User: The target is the HTH-type transcriptional repressor CarH from Desulfovibrionaceae.

Target sequence: MTDAPRSKTWKIGQIAELVGLKPFVLRYWETEFPQLAPIRTPKGQRVYTEEHLRLIRIIQRCMHEEGMTLEGTRRRLAEGERRDALKTMVERELLSIRSLLDPEDAP

Starting nanobody, numbered sequentially like the target: EVQLVESGGGLVQPGRSLTLSCAASGFTVEYGRTGWYRQAPGKQRELVAAIVFGNTEYADSVKGRFTISRDNAKNSIYLQMNSLRPEDTALYYCAAPIGNGEAEEYWGQGTQVTVSS

Computed backbone of the complex, before any changes:
Amino acid sequence: MTDAPRSKTWKIGQIAELVGLKPFVLRYWETEFPQLAPIRTPKGQRVYTEEHLRLIRIIQRCMHEEGMTLEGTRRRLAEGERRDALKTMVERELLSIRSLLDPEDAP
Amino acid sequence: EVQLVESGGGLVQPGRSLTLSCAASGFTVEYGRTGWYRQAPGKQRELVAAIVFGNTEYADSVKGRFTISRDNAKNSIYLQMNSLRPEDTALYYCAAPIGNGEAEEYWGQGTQVTVSS
């Protein structure tokens, strides 16, 4: 097991401050948006990642700029997840096709 | 520090209107679930209306008569109460966030609404 990751992670107070919210607001959002559930470090600490930060900013934009309902915001996040999954599948298919045509260029 | 300050309560005759205000400080009402509860003597506190994102929610007993709204610039929420009835008599509380029990809940001091002839 390597040491704990040194990538950007935040505890709730840190990420709340970064996005201009109070922690209790984010705790409420976690009950409405499962994608915001914090991850746990090997030591059991609850931390948030850059992906959580990205999602929080999308939610703020949906609310502030677009006036979306809670349900509409959930759909926006679900559409983004599906789109990301489709992009990953397409990338894998393209890489697979490329390796069939020229195996030495395959990653 | 989170603070919620209610105002606008009073004594009114049945059929009249009243507007309650809740000024919030210490957090942004736009992003939370905020709203109004009420408690009549001898009864349990009940949700009256809530607003979160672009959604509103009302107790069945007040639908069509009460309207919740939010002014993001003033960081405030309001409850417009029309066609008031004696059964609307209660202490009205502003609360934020109105959550699922895991979030911290903040309450104002309450403002009394009394509807009688």
């Amino acid at each position: 097991m390597t040491d704990a990751p040194r990538s950007k992670t935040w505890k709730i107070g840190q990420i709340a401050e970064l996005v201009g919210l109070k922690p209790f607001v984010l705790r409420y959002w976690e009950t409405e948006f499962p994608q915001l559930a914090p991850i746990r470090t090997p030591k059991g600490q609850r931390v948030y990642t850059e992906e959580h930060l990205r999602l929080i900013r999308i939610i703020q934009r949906c609310m502030h700029e677009e006036g979306m309902t809670l349900e509409g915001t959930r759909r926006r996040l679900a559409e983004g997840e599906r789109r990301d999954a489709l992009k990953t599948m397409v990338e894998r298919e393209l890489l697979s096709i490329r390796s069939l045509l020229d195996p030495e260029d395959a990653p | 520090e989170v603070q919620l300050v209610e105002s606008g309560g009073g004594l009114v005759q049945p059929g009249r209107s009243l507007t309650l205000s809740c000024a919030a400080s210490g957090f942004t009402v736009e992003y939370g679930r905020t709203g109004w509860y009420r408690q009549a003597p001898g009864k349990q506190r009940e949700l009256v209306a809530a607003i979160v994102f672009g959604n509103t929610e009302y107790a069945d007993s007040v639908k069509g008569r009460f309207t919740i709204s939010r002014d993001n610039a003033k960081n405030s929420i309001y409850l417009q109460m029309n066609s008031l009835r004696p059964e609307d008599t209660a202490l009205y509380y502003c609360a934020a966030p109105i959550g699922n029990g895991e979030a911290e809940e903040y309450w104002g001091q309450g403002t009394q609404v009394t509807v009688s002839s």

All structures and effects on binding here are computed, not measured.

Does mutating the binder's Pro97 to Asn disrupt association with the target?

Expert: Yes, association is predicted to weaken, so the starting design stays the running best. Pro97, in CDR3, rests against the target's Phe24, whereas the Asn variant has no reliable pose. A flexible, polar residue probably replaces proline's rigid, nonpolar ring poorly.

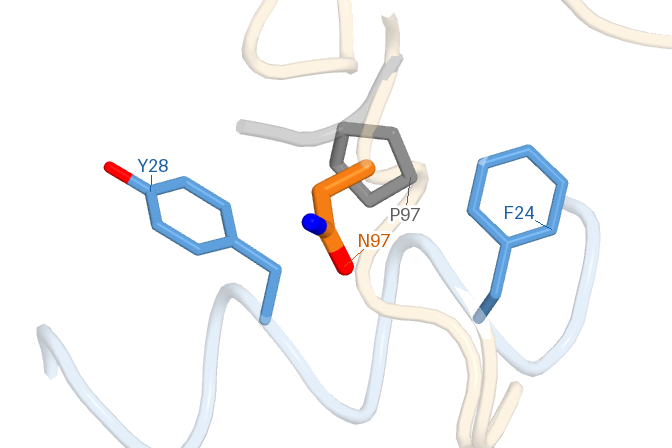
Pro97 to Asn, overlaid on the earlier design's pose, with the old side chain gray, the new one orange and the target's Phe24 and Tyr28 blue. Only one of the repeated predictions is pictured each time, with dashes for its possible hydrogen bonds; the text counts only contacts that most of the models share.

User: Quick check on Glu30 to Met: gain, loss, or wash?

Expert: A predicted gain, making this the running best. In CDR1, Glu30 touches and hydrogen-bonds to the target's His64. Met gives up the bond but lies against both His64 and Met63, suggesting that nonpolar contact is worth more here. Meanwhile, the binder's Phe53 trades contact with the target's Trp29 for Thr73.

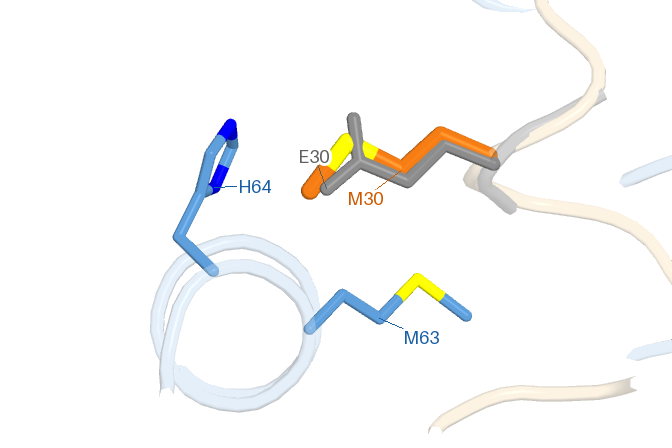
Glu30 to Met, with the target's Met63 and His64.

User: What consequence does Glu104 to Leu have for binding?

Expert: Essentially none is predicted, and Glu stays. This CDR3 residue forms a salt bridge with the target's Arg27 in the starting model, but in the running best it only grazes Phe24. Leu finds no lasting contact, so little seems to be at stake.

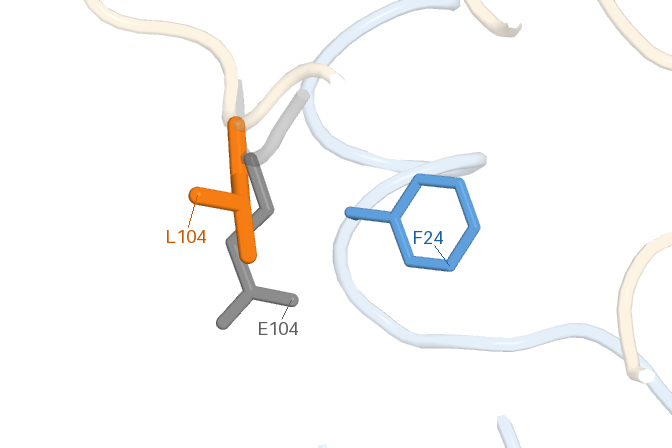
Glu104 to Leu, with the target's Phe24.

User: If Pro97 to Asp is the only difference from the running best, does binding remain the same?

Expert: No, predicted binding falls sharply, so Pro is kept. The variant cannot be placed on the target with confidence. Asp may both loosen CDR3 and put a charge where proline meets the target's hydrophobic Phe24.

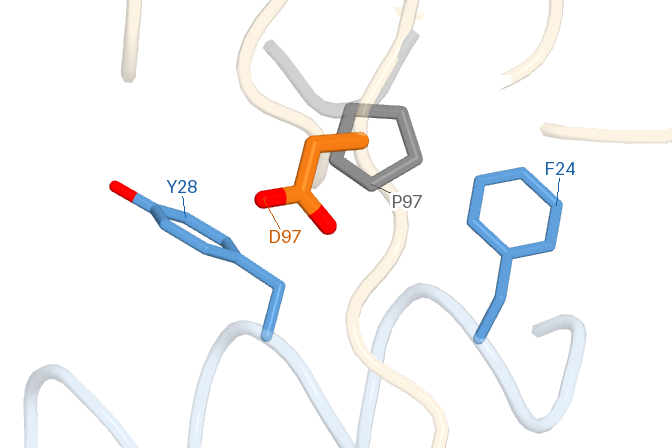
Pro97 to Asp, overlaid on the earlier pose, with the target's Phe24 and Tyr28.

User: Consider Phe53 to Met. Does it raise, lower, or preserve binding?

Expert: It raises predicted binding and joins Met30 in the running best. From CDR2, Phe53 contacts the target's Phe33, Met63, Met68, Thr69, Leu70 and Thr73. Met lets go of Phe33 and Thr73, keeps the rest and adds Cys62, while the binder's Met30 slips off the target's Met63. A flexible chain may fit this largely hydrophobic patch better than a rigid ring.

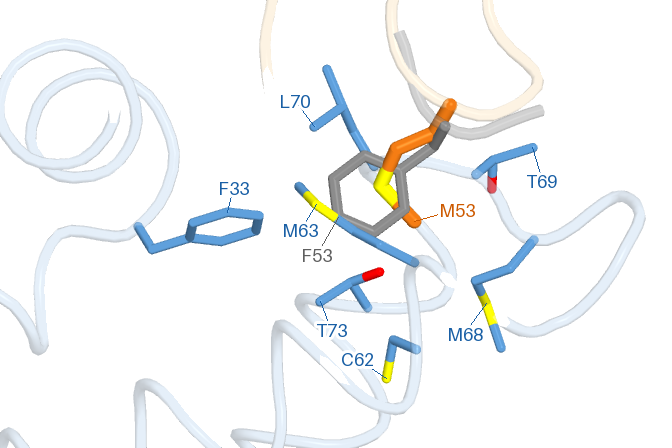
Phe53 to Met, with the target's Phe33, Cys62, Met63, Met68, Thr69, Leu70 and Thr73.

User: Does Tyr31 to Gly disrupt association?

Expert: Yes, severely in the prediction, and it is dropped. Tyr31, in CDR1, nestles against the target's Leu21, Trp29, Met63 and His64, with a backbone hydrogen bond to Trp29 and another hydrogen bond to His64. Gly yields no dependable pose, plausibly because the whole side chain is gone.

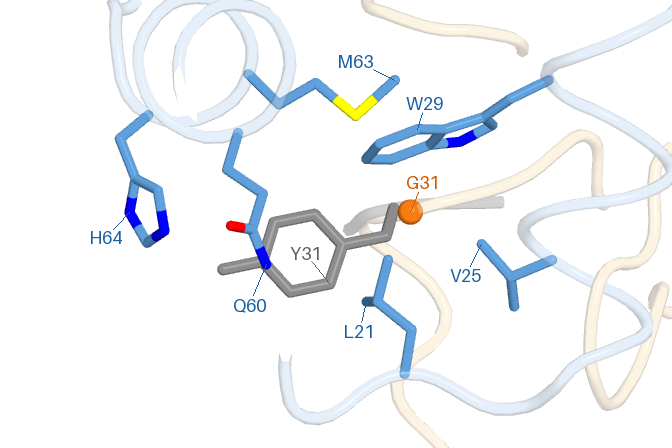
Tyr31 to Gly, overlaid on the earlier pose, with target residues including Leu21, Trp29, Met63 and His64.

User: And Tyr31 to Met: gain, loss, or wash?

Expert: A large predicted loss, so Tyr remains. The binding geometry is again uncertain. Hydrophobicity alone seems insufficient, since Met has neither tyrosine's flat ring nor its hydroxyl to offer the target around Trp29 and His64.

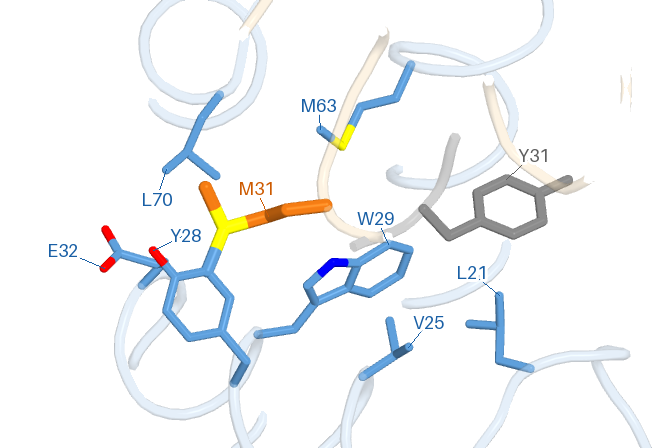
Tyr31 to Met, with target residues including Leu21, Tyr28, Trp29 and Met63.

User: What does Arg33 to Ile do to binding?

Expert: Modelled binding becomes much weaker, and Arg is retained. This CDR1 arginine lies against the target's Tyr28, while the Ile variant has no convincing pose. Arginine's length and flat, charged tip can suit an aromatic ring, and Ile has neither.

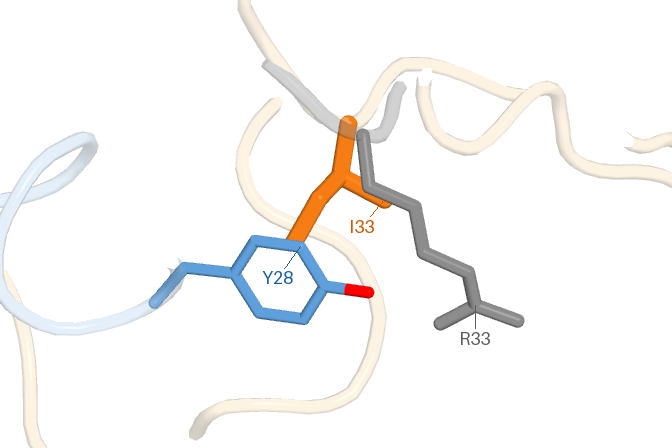
Arg33 to Ile, with the target's Tyr28.

User: With Gly54 to Tyr as the only mutation to the running best, does binding stay the same?

Expert: No, it is expected to drop steeply, so Gly stays. Gly54, in CDR2, forms a backbone-to-backbone hydrogen bond with Met68 in a target loop. Tyr loses that bond and touches the target's Gly67 instead. The binder's Met53 also leaves Cys62, although Met30 regains Met63. A bulky side chain probably keeps the two backbones from pairing.

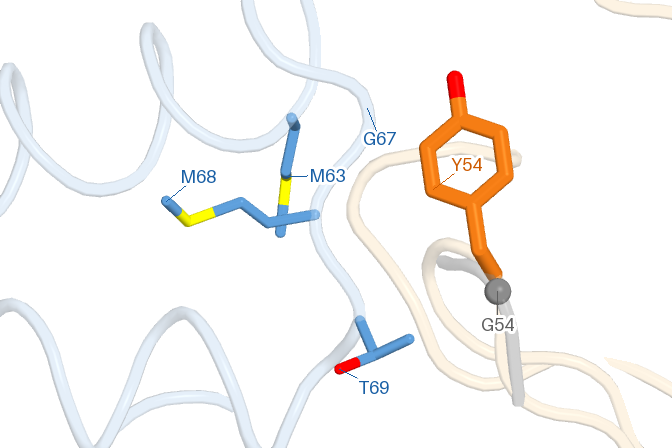
Gly54 to Tyr, with the target's Met63, Gly67, Met68 and Thr69.

User: Take Ile98 to Val. Does it raise, lower, or preserve binding?

Expert: It roughly preserves computed binding, and the running best keeps Ile. This CDR3 residue only brushes the target's Tyr28, and Val makes no persistent contact, so the extra carbon appears to matter little.

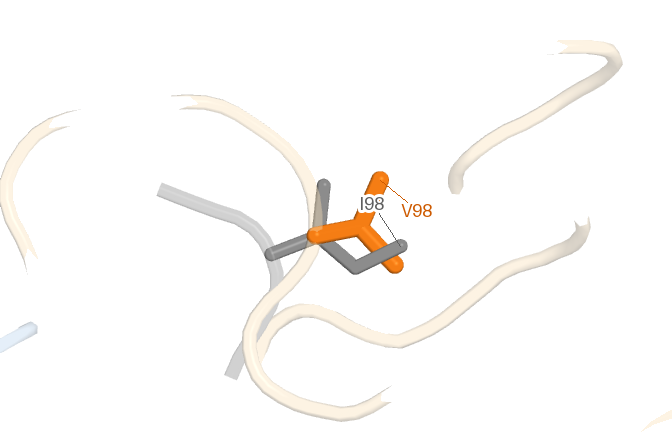
Ile98 to Val, with no target residue near enough to be drawn.

User: Does Phe27 to Val disrupt association?

Expert: Yes, predicted association is far weaker, and Val is not adopted. Phe27, in CDR1, meets the target's Phe24, but with Val no clear pose emerges. The smaller side chain probably cannot replace the contact between the aromatic residues.

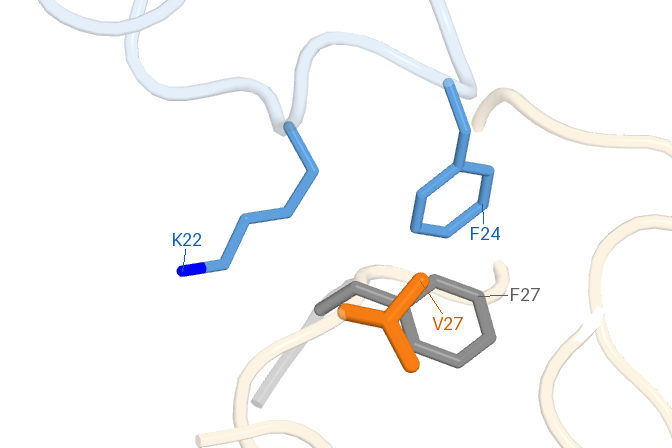
Phe27 to Val, with the target's Lys22 and Phe24.

User: Quick check on Arg33 to Tyr: gain, loss, or wash?

Expert: A heavy loss in the prediction, leaving Arg in place. Without a trustworthy pose, there is no sign that Tyr takes over arginine's contact with the target's Tyr28. Together with the Ile result, this suggests a need for arginine's reach or charge, beyond mere bulk.

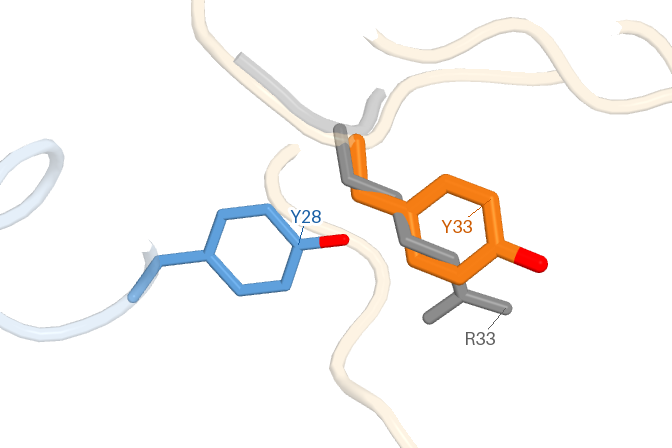
Arg33 to Tyr, with the target's Tyr28.

User: What consequence does Val52 to Glu have?

Expert: Binding is predicted to become far weaker, so Val stays. In CDR2, it touches the target's Tyr28 and Leu70. The Glu variant's placement is uncertain, but burying a charge between those side chains would likely be costly.

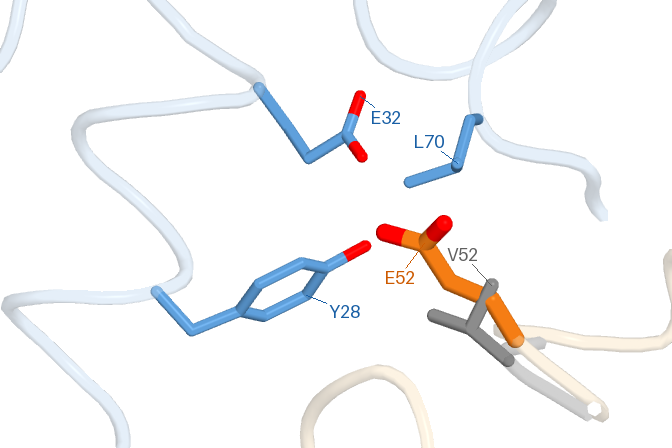
Val52 to Glu, overlaid on the earlier pose, with the target's Tyr28, Glu32 and Leu70.

User: If Asn55 to Pro is the only difference, does binding hold steady?

Expert: No, computed binding decreases greatly, and Asn is kept. This CDR2 residue contacts the target's Thr69 and Leu70 and hydrogen-bonds to the Leu70 backbone. The Pro variant has no well-defined pose. Proline's side chain cannot make that bond, and its ring may distort the turn beside the binder's Gly54.

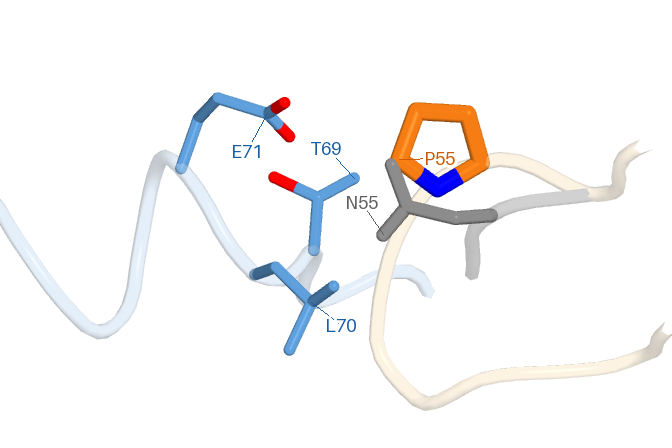
Asn55 to Pro, overlaid on the earlier pose, with the target's Thr69, Leu70 and Glu71.

User: Consider Pro97 to Phe. Is binding raised, lowered, or preserved?

Expert: Greatly lowered, by prediction, so the running best stands. Phe could in principle stack on the target's Phe24, where proline rests, yet no reliable pose supports that. Since Asn and Asp also lose, proline's compact shape or backbone constraint seems to matter more than hydrophobicity alone.

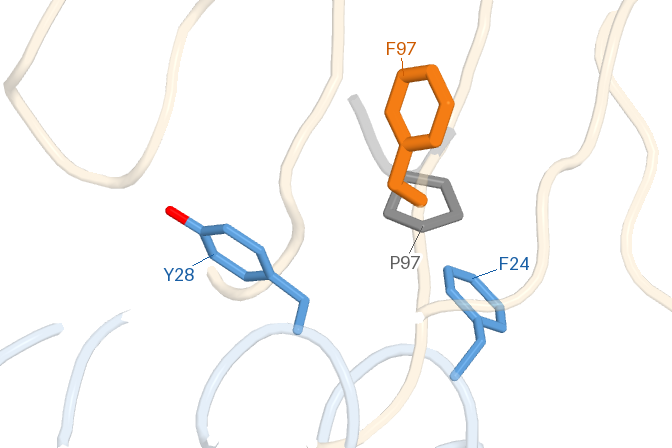
Pro97 to Phe, overlaid on the earlier pose, with the target's Phe24 and Tyr28.

User: Does Gly32 to Val disrupt association?

Expert: No, association is predicted to improve, and this becomes the running best. Gly32, in CDR1, has no stable contact, whereas Val reaches Val25 and Tyr28 on a target helix. The binder's Met30 also recovers its contact with the target's Met63. Val probably fills a hydrophobic gap and may steady the loop.

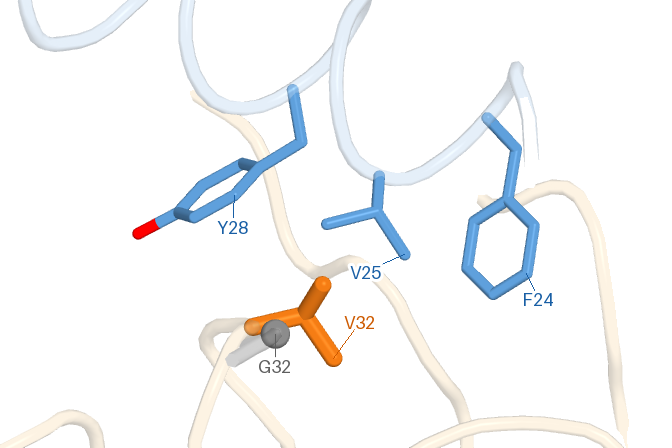
Gly32 to Val, with the target's Phe24, Val25 and Tyr28.

User: Phe27 to Glu: gain, loss, or wash?

Expert: A large predicted loss, so Phe remains. As with Val at this position, the variant cannot be positioned with any certainty. Both results fit a need for a large nonpolar ring against the target's Phe24, though Phe27 may also support the shape of CDR1.

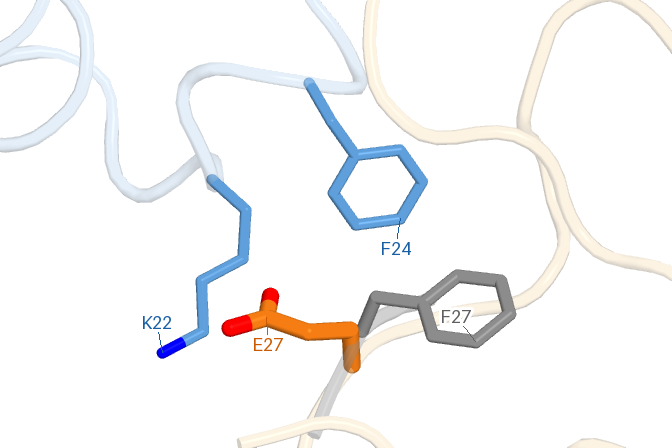
Phe27 to Glu, overlaid on the earlier pose, with the target's Lys22 and Phe24.

User: Which design is best overall?

Expert: The one combining Glu30 to Met, Phe53 to Met and Gly32 to Val. It is predicted to bind far better than the start, with a confidently modelled interface.

Its sequence: EVQLVESGGGLVQPGRSLTLSCAASGFTVMYVRTGWYRQAPGKQRELVAAIVMGNTEYADSVKGRFTISRDNAKNSIYLQMNSLRPEDTALYYCAAPIGNGEAEEYWGQGTQVTVSS

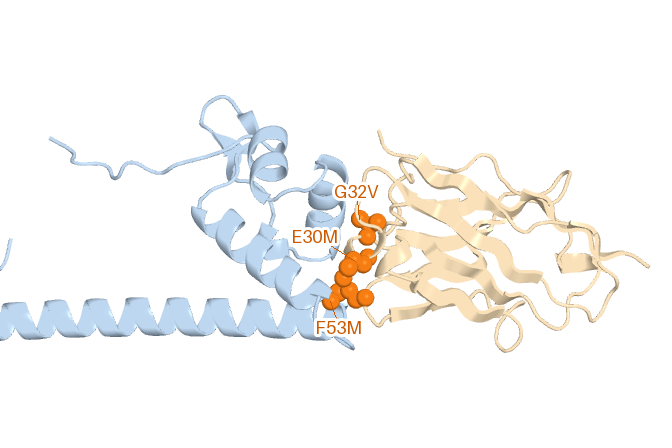
The whole final complex, with the target pale blue, the binder pale orange and the side chains that differ from the start as orange spheres.

User: What does this target want from a binder?

Expert: The predictions favor fitted, mostly nonpolar contact with its helices. Around the target's Met63, that means flexible methionines at binder positions 30 and 53, alongside the aromatic, hydrogen-bonding Tyr31. The binder's small, hydrophobic Val32 covers the target's Val25 and Tyr28, and its long, charged Arg33 also meets Tyr28. The target's Phe24 is best served by the rings of Phe27 and Pro97, with the binder's framework Val2 and Tyr106 touching it too. Along the target's Met68 to Leu70, the models prefer a nonpolar Val52, with Gly54 and Asn55 hydrogen-bonding to the target backbone.

The predictions argue against acidic residues at binder positions 27, 52 and 97, bulk at 54, proline at 55, losing the aromatic ring at 27 or 31, and replacing Arg33 or Pro97. Positions 98 and 104 look peripheral, with little predicted effect from the mutations tried there.